# Editing a minibinder against an Algoriphagus DUF4440 protein

A methionine, with its long, flexible, sulfur-containing side chain, sits on one of the strands that form this binding site. The target is a DUF4440 domain-containing protein from Algoriphagus, possibly just one domain of it, and the minibinder has 63 residues.

Target sequence: MKKCLLIFAIIYCCNAPLFAQSKTELEGKMNELTQALLSENVEKLRALTSPQLSYGHSGGVIESQKAFLKIFEEKINDYETWDISEQEISYASEDLGIVRHLVNGSIWVDGELRKLNLGVMLVWVKEEGEWKLLARQAYRRP

Starting binder: MEEEVREAFEELEPLILEDEDGGWHFPYAEYKGKRFLFLVHVSEDEDGNKSVELVHYFNLDDL

All the structures and binding effects described here are computed, and none has been measured. Each design is compared with the parent, the best design up to that point.

## 1. What does F58T do in the binder's third strand?

Result: The design ranks lower and is dropped. F58 lies against target S54, L134 and A135, and with threonine the binder cannot be placed reliably. A small polar side chain probably covers this mostly nonpolar patch less well than an aromatic ring.

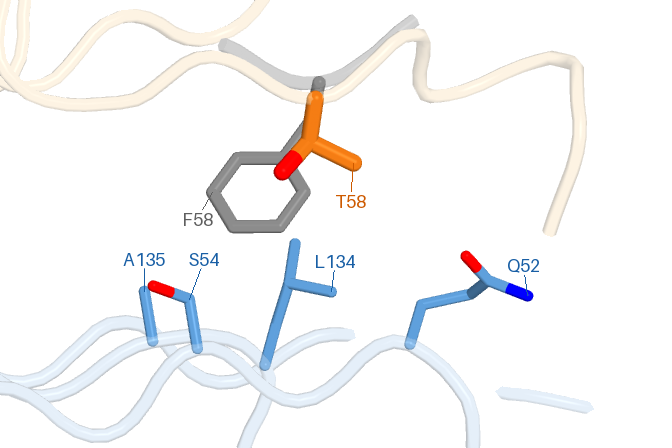
F58T near target Q52, S54, L134 and A135, with the old side chain gray, the new one orange and target residues blue. Here and below, any dashes link polar atoms that lie close in one sampled model; the discussion ignores those that don't recur across predictions.

## 2. How does F26L/E30Q/F58E fare?

Result: It falls below the parent, and its binding position is uncertain. In the parent, loop residue F26 meets target M121, V123 and A135, while E30 on the first strand only grazes the target. Putting a charge at F58's greasy contact could be costly, but no edit is isolated.

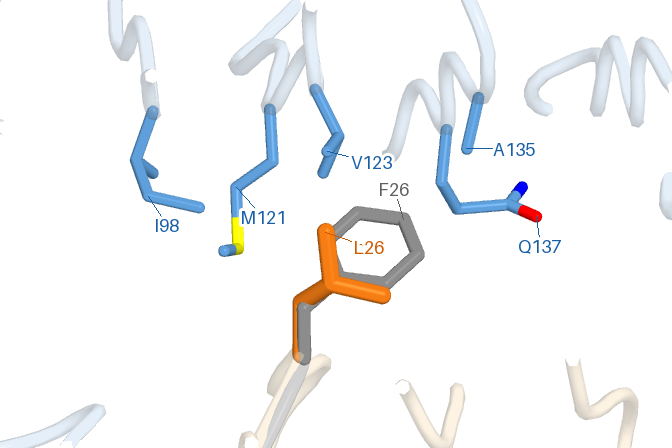
F26L, overlaid on the parent's pose, with target M121, V123 and A135.

## 3. What about L15Q/E20F/L60A?

Result: This combination ranks lower, with no dependable placement. It alters two hydrophobic contacts, helix residue L15 with target F8 and loop residue L60 with target L96. It also adds a ring where E20 just skims target I10. Any of the three could be responsible.

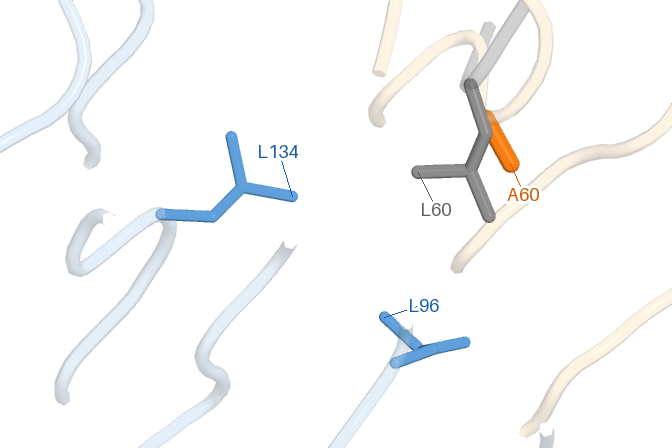
L60A, overlaid on the parent's pose, with target L96 and L134.

## 4. What happens with F26R?

Result: Arginine ranks lower than phenylalanine and leaves the binding mode unresolved. Target M121, V123 and A135 offer no countercharge, so a long, charged side chain is likely a poor match.

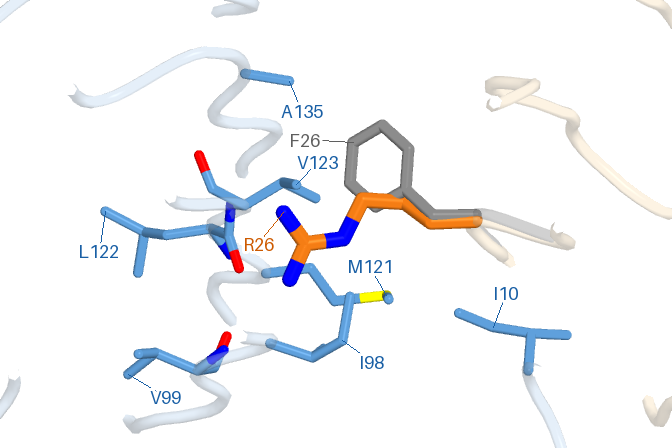
F26R, overlaid on the parent's pose, with target I98, M121, V123 and A135.

## 5. Does E30L make a difference?

Result: The design ranks level with the parent, which stays. Glutamate brushes target L5, L6 and I7, and leucine brushes only the first two. The position seems too peripheral for a greasier side chain to pay off.

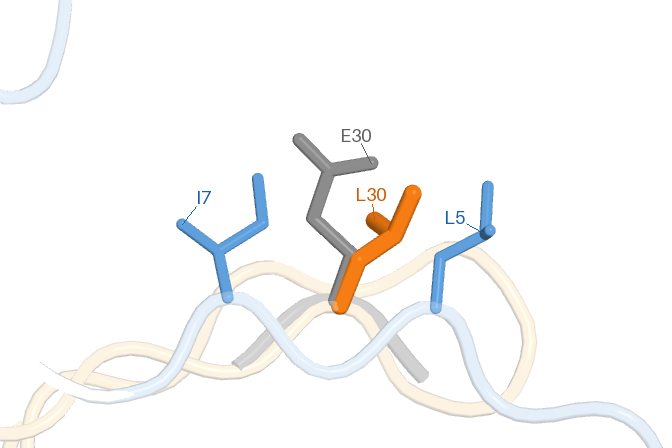
E30L with target L5 and I7.

## 6. Where does F26I/Y31W/L63N land?

Result: It ranks lower, and the modelled complex is unreliable. Besides reshaping position 26, it enlarges Y31, which has no consistent target partner, and makes the binder's last residue polar. L63 rests against target Q52, V125 and L134, so asparagine may give up useful hydrophobic contact, though the effects cannot be separated.

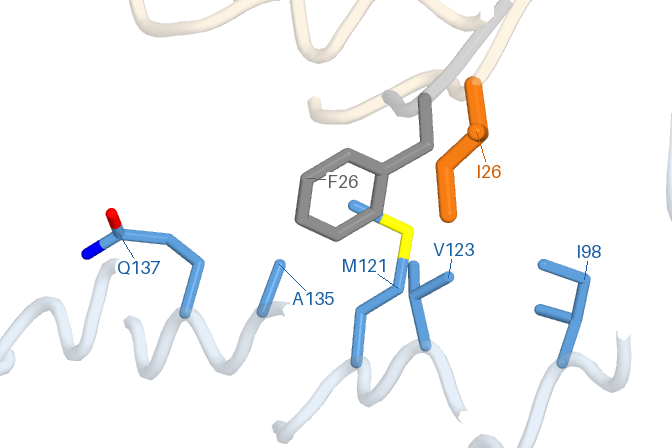
F26I with target M121, V123, A135 and Q137.

## 7. What does L15F do in the binder's helix?

Result: The ranking holds about steady, and the edit is not kept. L15 touches target F8, but the phenylalanine design has no trustworthy placement, so there is no telling whether the two rings meet.

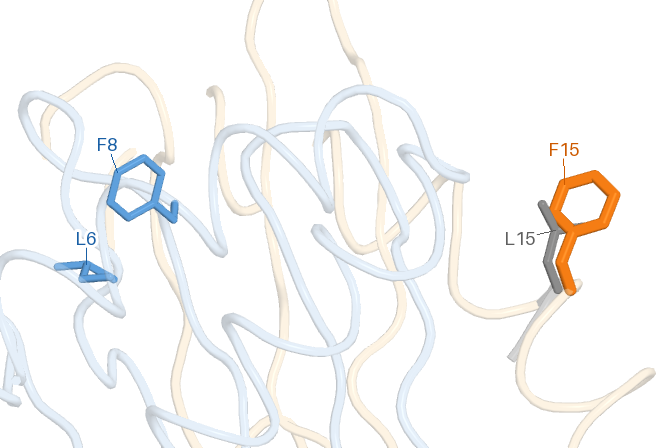
L15F with target L6 and F8.

## 8. How does E20L/Y28W/L39N compare?

Result: It ranks higher and becomes the parent, carrying all three edits forward. On the first strand, Y28 touches target A9 and L96, whereas the broader W28 reaches target Y12, A92 and L96. On the second, L39 only grazes target S54 and Q137, while N39 hydrogen-bonds to Q137. Binder F26 now touches that glutamine too, and L20 has no regular partner.

The larger ring and the hydrogen bond are both plausible contributors, but neither is tested alone.

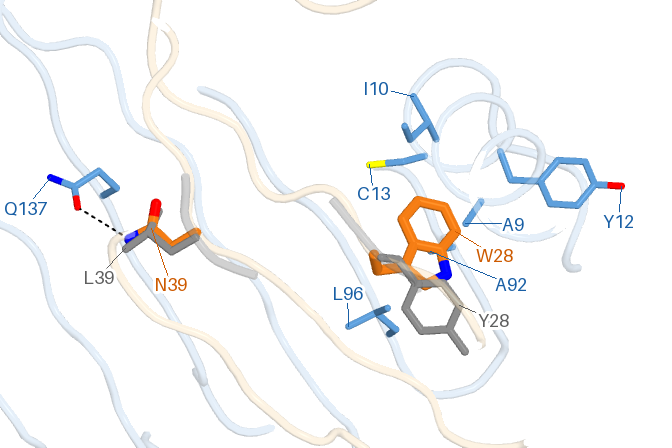
Y28W and L39N with target A9, Y12, A92, L96 and Q137.

## 9. What comes of G23N in a binder loop?

Result: The design ranks about the same and is set aside. Glycine makes no lasting contact, while asparagine lies against target Y139 and hydrogen-bonds to it. A new hydrogen bond need not improve predicted binding, perhaps because it only replaces one with water.

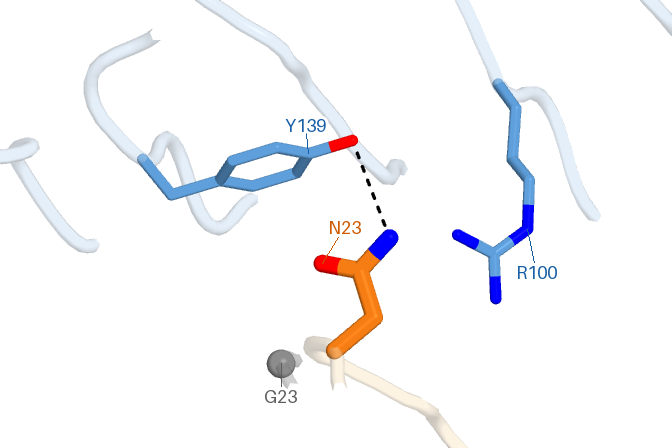
G23N with target R100 and Y139.

## 10. What does F26A do?

Result: The design ranks far higher, and A26 is carried forward. Phenylalanine touches target M121, V123, A135 and Q137, while alanine keeps only M121. Elsewhere, binder L37 gains target L96, binder L63 gains target E127, and N39 loses its hydrogen bond to target Q137.

The ring may have been crowding the interface, so that removing it lets other residues settle. That would fit the lower-ranking designs with leucine, isoleucine or arginine here, all bulkier than alanine, although the first two came with other edits.

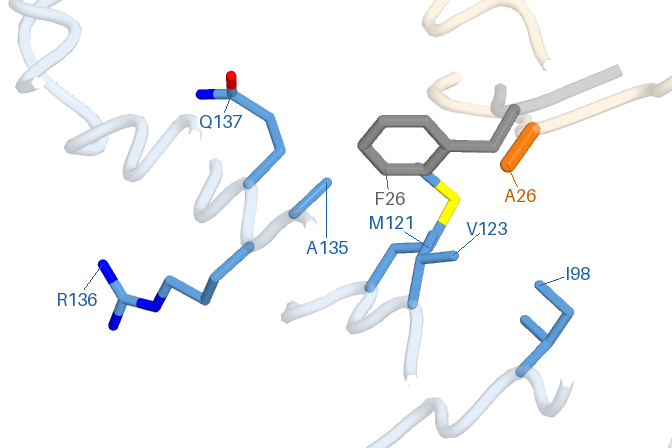
F26A with target M121, V123, A135 and Q137.

## 11. Does the charge reversal D62K matter?

Result: The ranking barely moves, so the parent stays. Neither side chain at this loop position engages the target consistently, which may be why its charge matters little. Binder L15 picks up target I7, to no evident benefit.

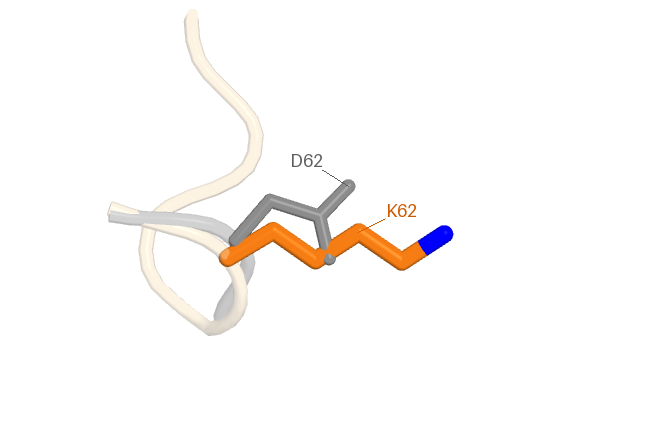
D62K, with no target residue close enough to draw.

## 12. How does L15V/W24Q/E30Y perform?

Result: It ranks far lower and cannot be docked with any certainty. In the parent, loop residue W24 spreads across target M121, Q137 and Y139 and makes a backbone hydrogen bond with target R100. L15 has no stable contact in this parent, and E30 merely skims target L6 and F8. Losing the tryptophan's broad face is a natural suspect, but the other edits may contribute.

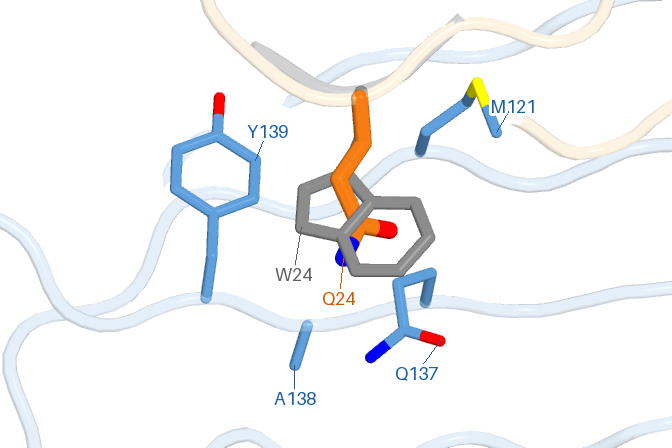
W24Q, overlaid on the parent's pose, with target M121, Q137 and Y139.

## 13. What happens with E30K?

Result: The design drops far below the parent, with its placement in doubt. E30's faint contacts with target L6 and F8 do not explain this. Leucine was tolerated earlier, so gaining a positive charge may matter more than losing the negative one.

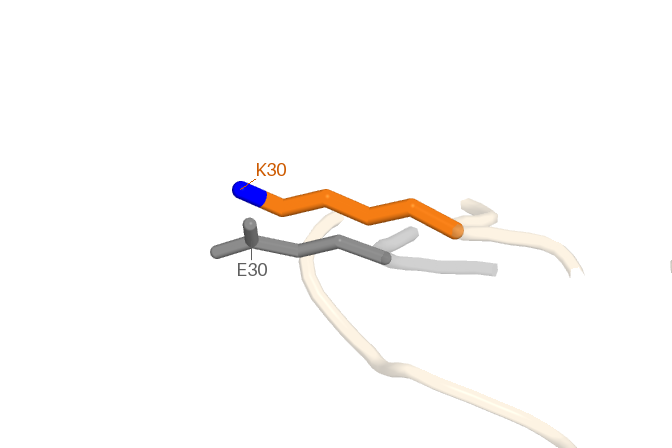
E30K, with no target residue close enough to draw.

## 14. What does R35Q do in the binder's second strand?

Result: Glutamine ranks far lower, and no convincing binding mode emerges. R35 forms a salt bridge with target D95, which a shorter, neutral side chain cannot reproduce. That charge pair probably helps hold the binder in register.

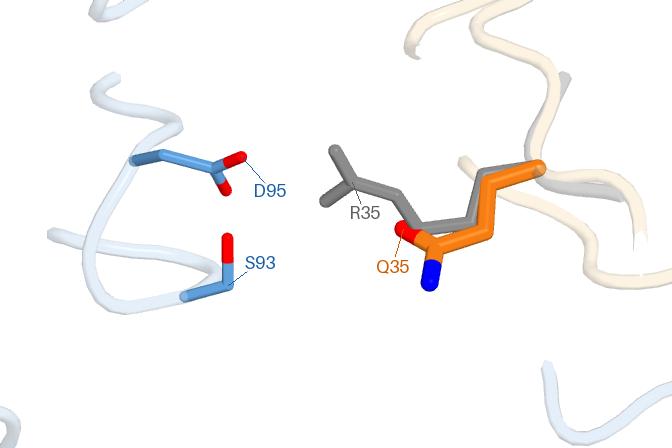
R35Q, overlaid on the parent's pose, with target S93 and D95.

## 15. How does L12Y fare in the binder's helix?

Result: It ranks alongside the parent and is not adopted. Neither leucine nor tyrosine keeps a consistent contact here. The binder shifts and its D62 gains a backbone hydrogen bond with target Q52, without a net advantage.

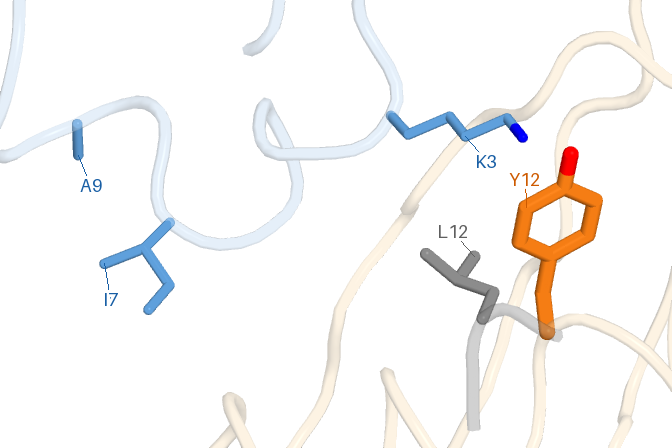
L12Y with target K3, I7 and A9.

## 16. What does E30L do on this parent?

Result: Once again the ranking is essentially unchanged, and E30 stays. Its light touch on target L6 and F8 disappears with leucine, supporting the idea that the glutamate itself is dispensable.

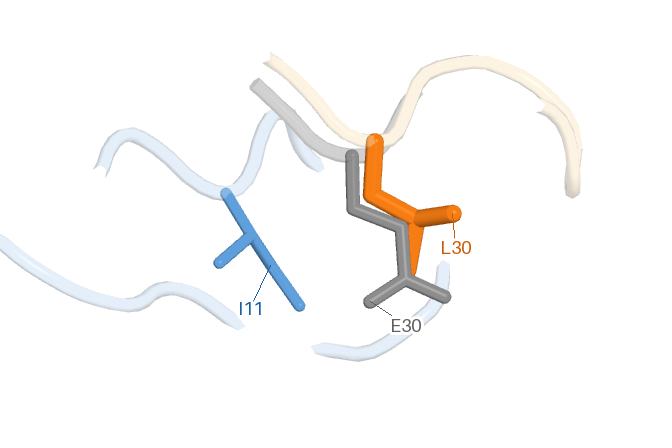
E30L with target I11.

## 17. What about N39I?

Result: Isoleucine ranks far higher and is kept. N39, without its earlier hydrogen bond, only brushes target M121 and Q137. I39 sits against target M121 and A135, both of which F26 once touched.

A branched hydrophobic side chain suits both a strand and these nonpolar partners, and it may use room that F26A opened. The original leucine made little contact here, but it was only seen alongside F26.

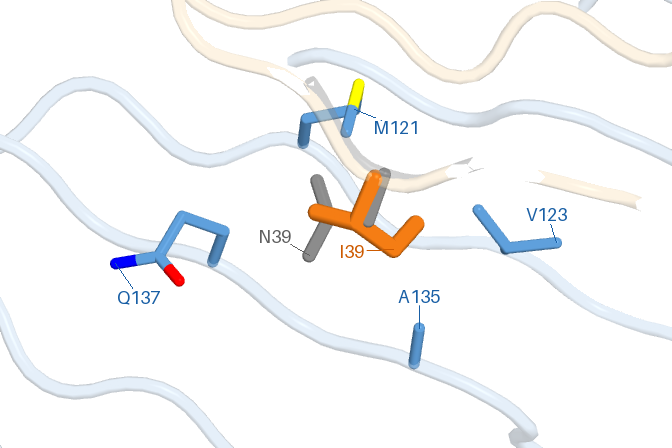
N39I with target M121, V123, A135 and Q137.

## What this target wants

The best design is E20L/F26A/Y28W/L39I relative to the start. It ranks far higher than the starting binder, and its interface is predicted with confidence.

Final binder: MEEEVREAFEELEPLILEDLDGGWHAPWAEYKGKRFLFIVHVSEDEDGNKSVELVHYFNLDDL

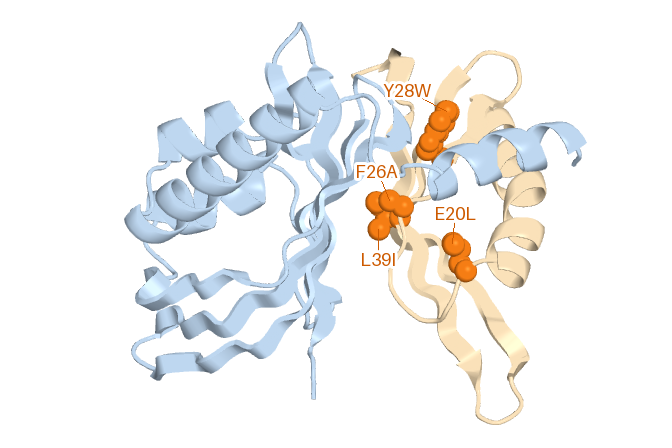
The final complex, with the target pale blue, the binder pale orange and side chains that differ from the start as orange spheres.

The predictions favor well-fitted hydrophobic coverage around target M121: a small alanine at binder position 26, isoleucine at 39, and W24 extending to target Q137 and Y139. They also favor a positive R35 opposite target D95 and an aromatic F58 over target S54, L134 and A135. Single edits support the choices at 26, 35, 39 and 58, while the case for W24 rests on its contacts and one combined design.

The rest of the modelled interface is largely nonpolar, and these residues' individual contributions are less certain. Binder W28 meets target I11 and L96, L37 meets target L96 and V123, and L63 lies among target Q52, V125, E127 and L134. Binder L12 and L15 touch target F8, D19 touches target Y12, and H56 touches target S54.

The predictions argue against a bulky or charged residue at binder position 26, a small polar one at 58, a neutral glutamine at 35 and lysine at 30. The substitutions tried alone at 12, 15, 23 and 62 bring no predicted gain, even when they add a hydrogen bond.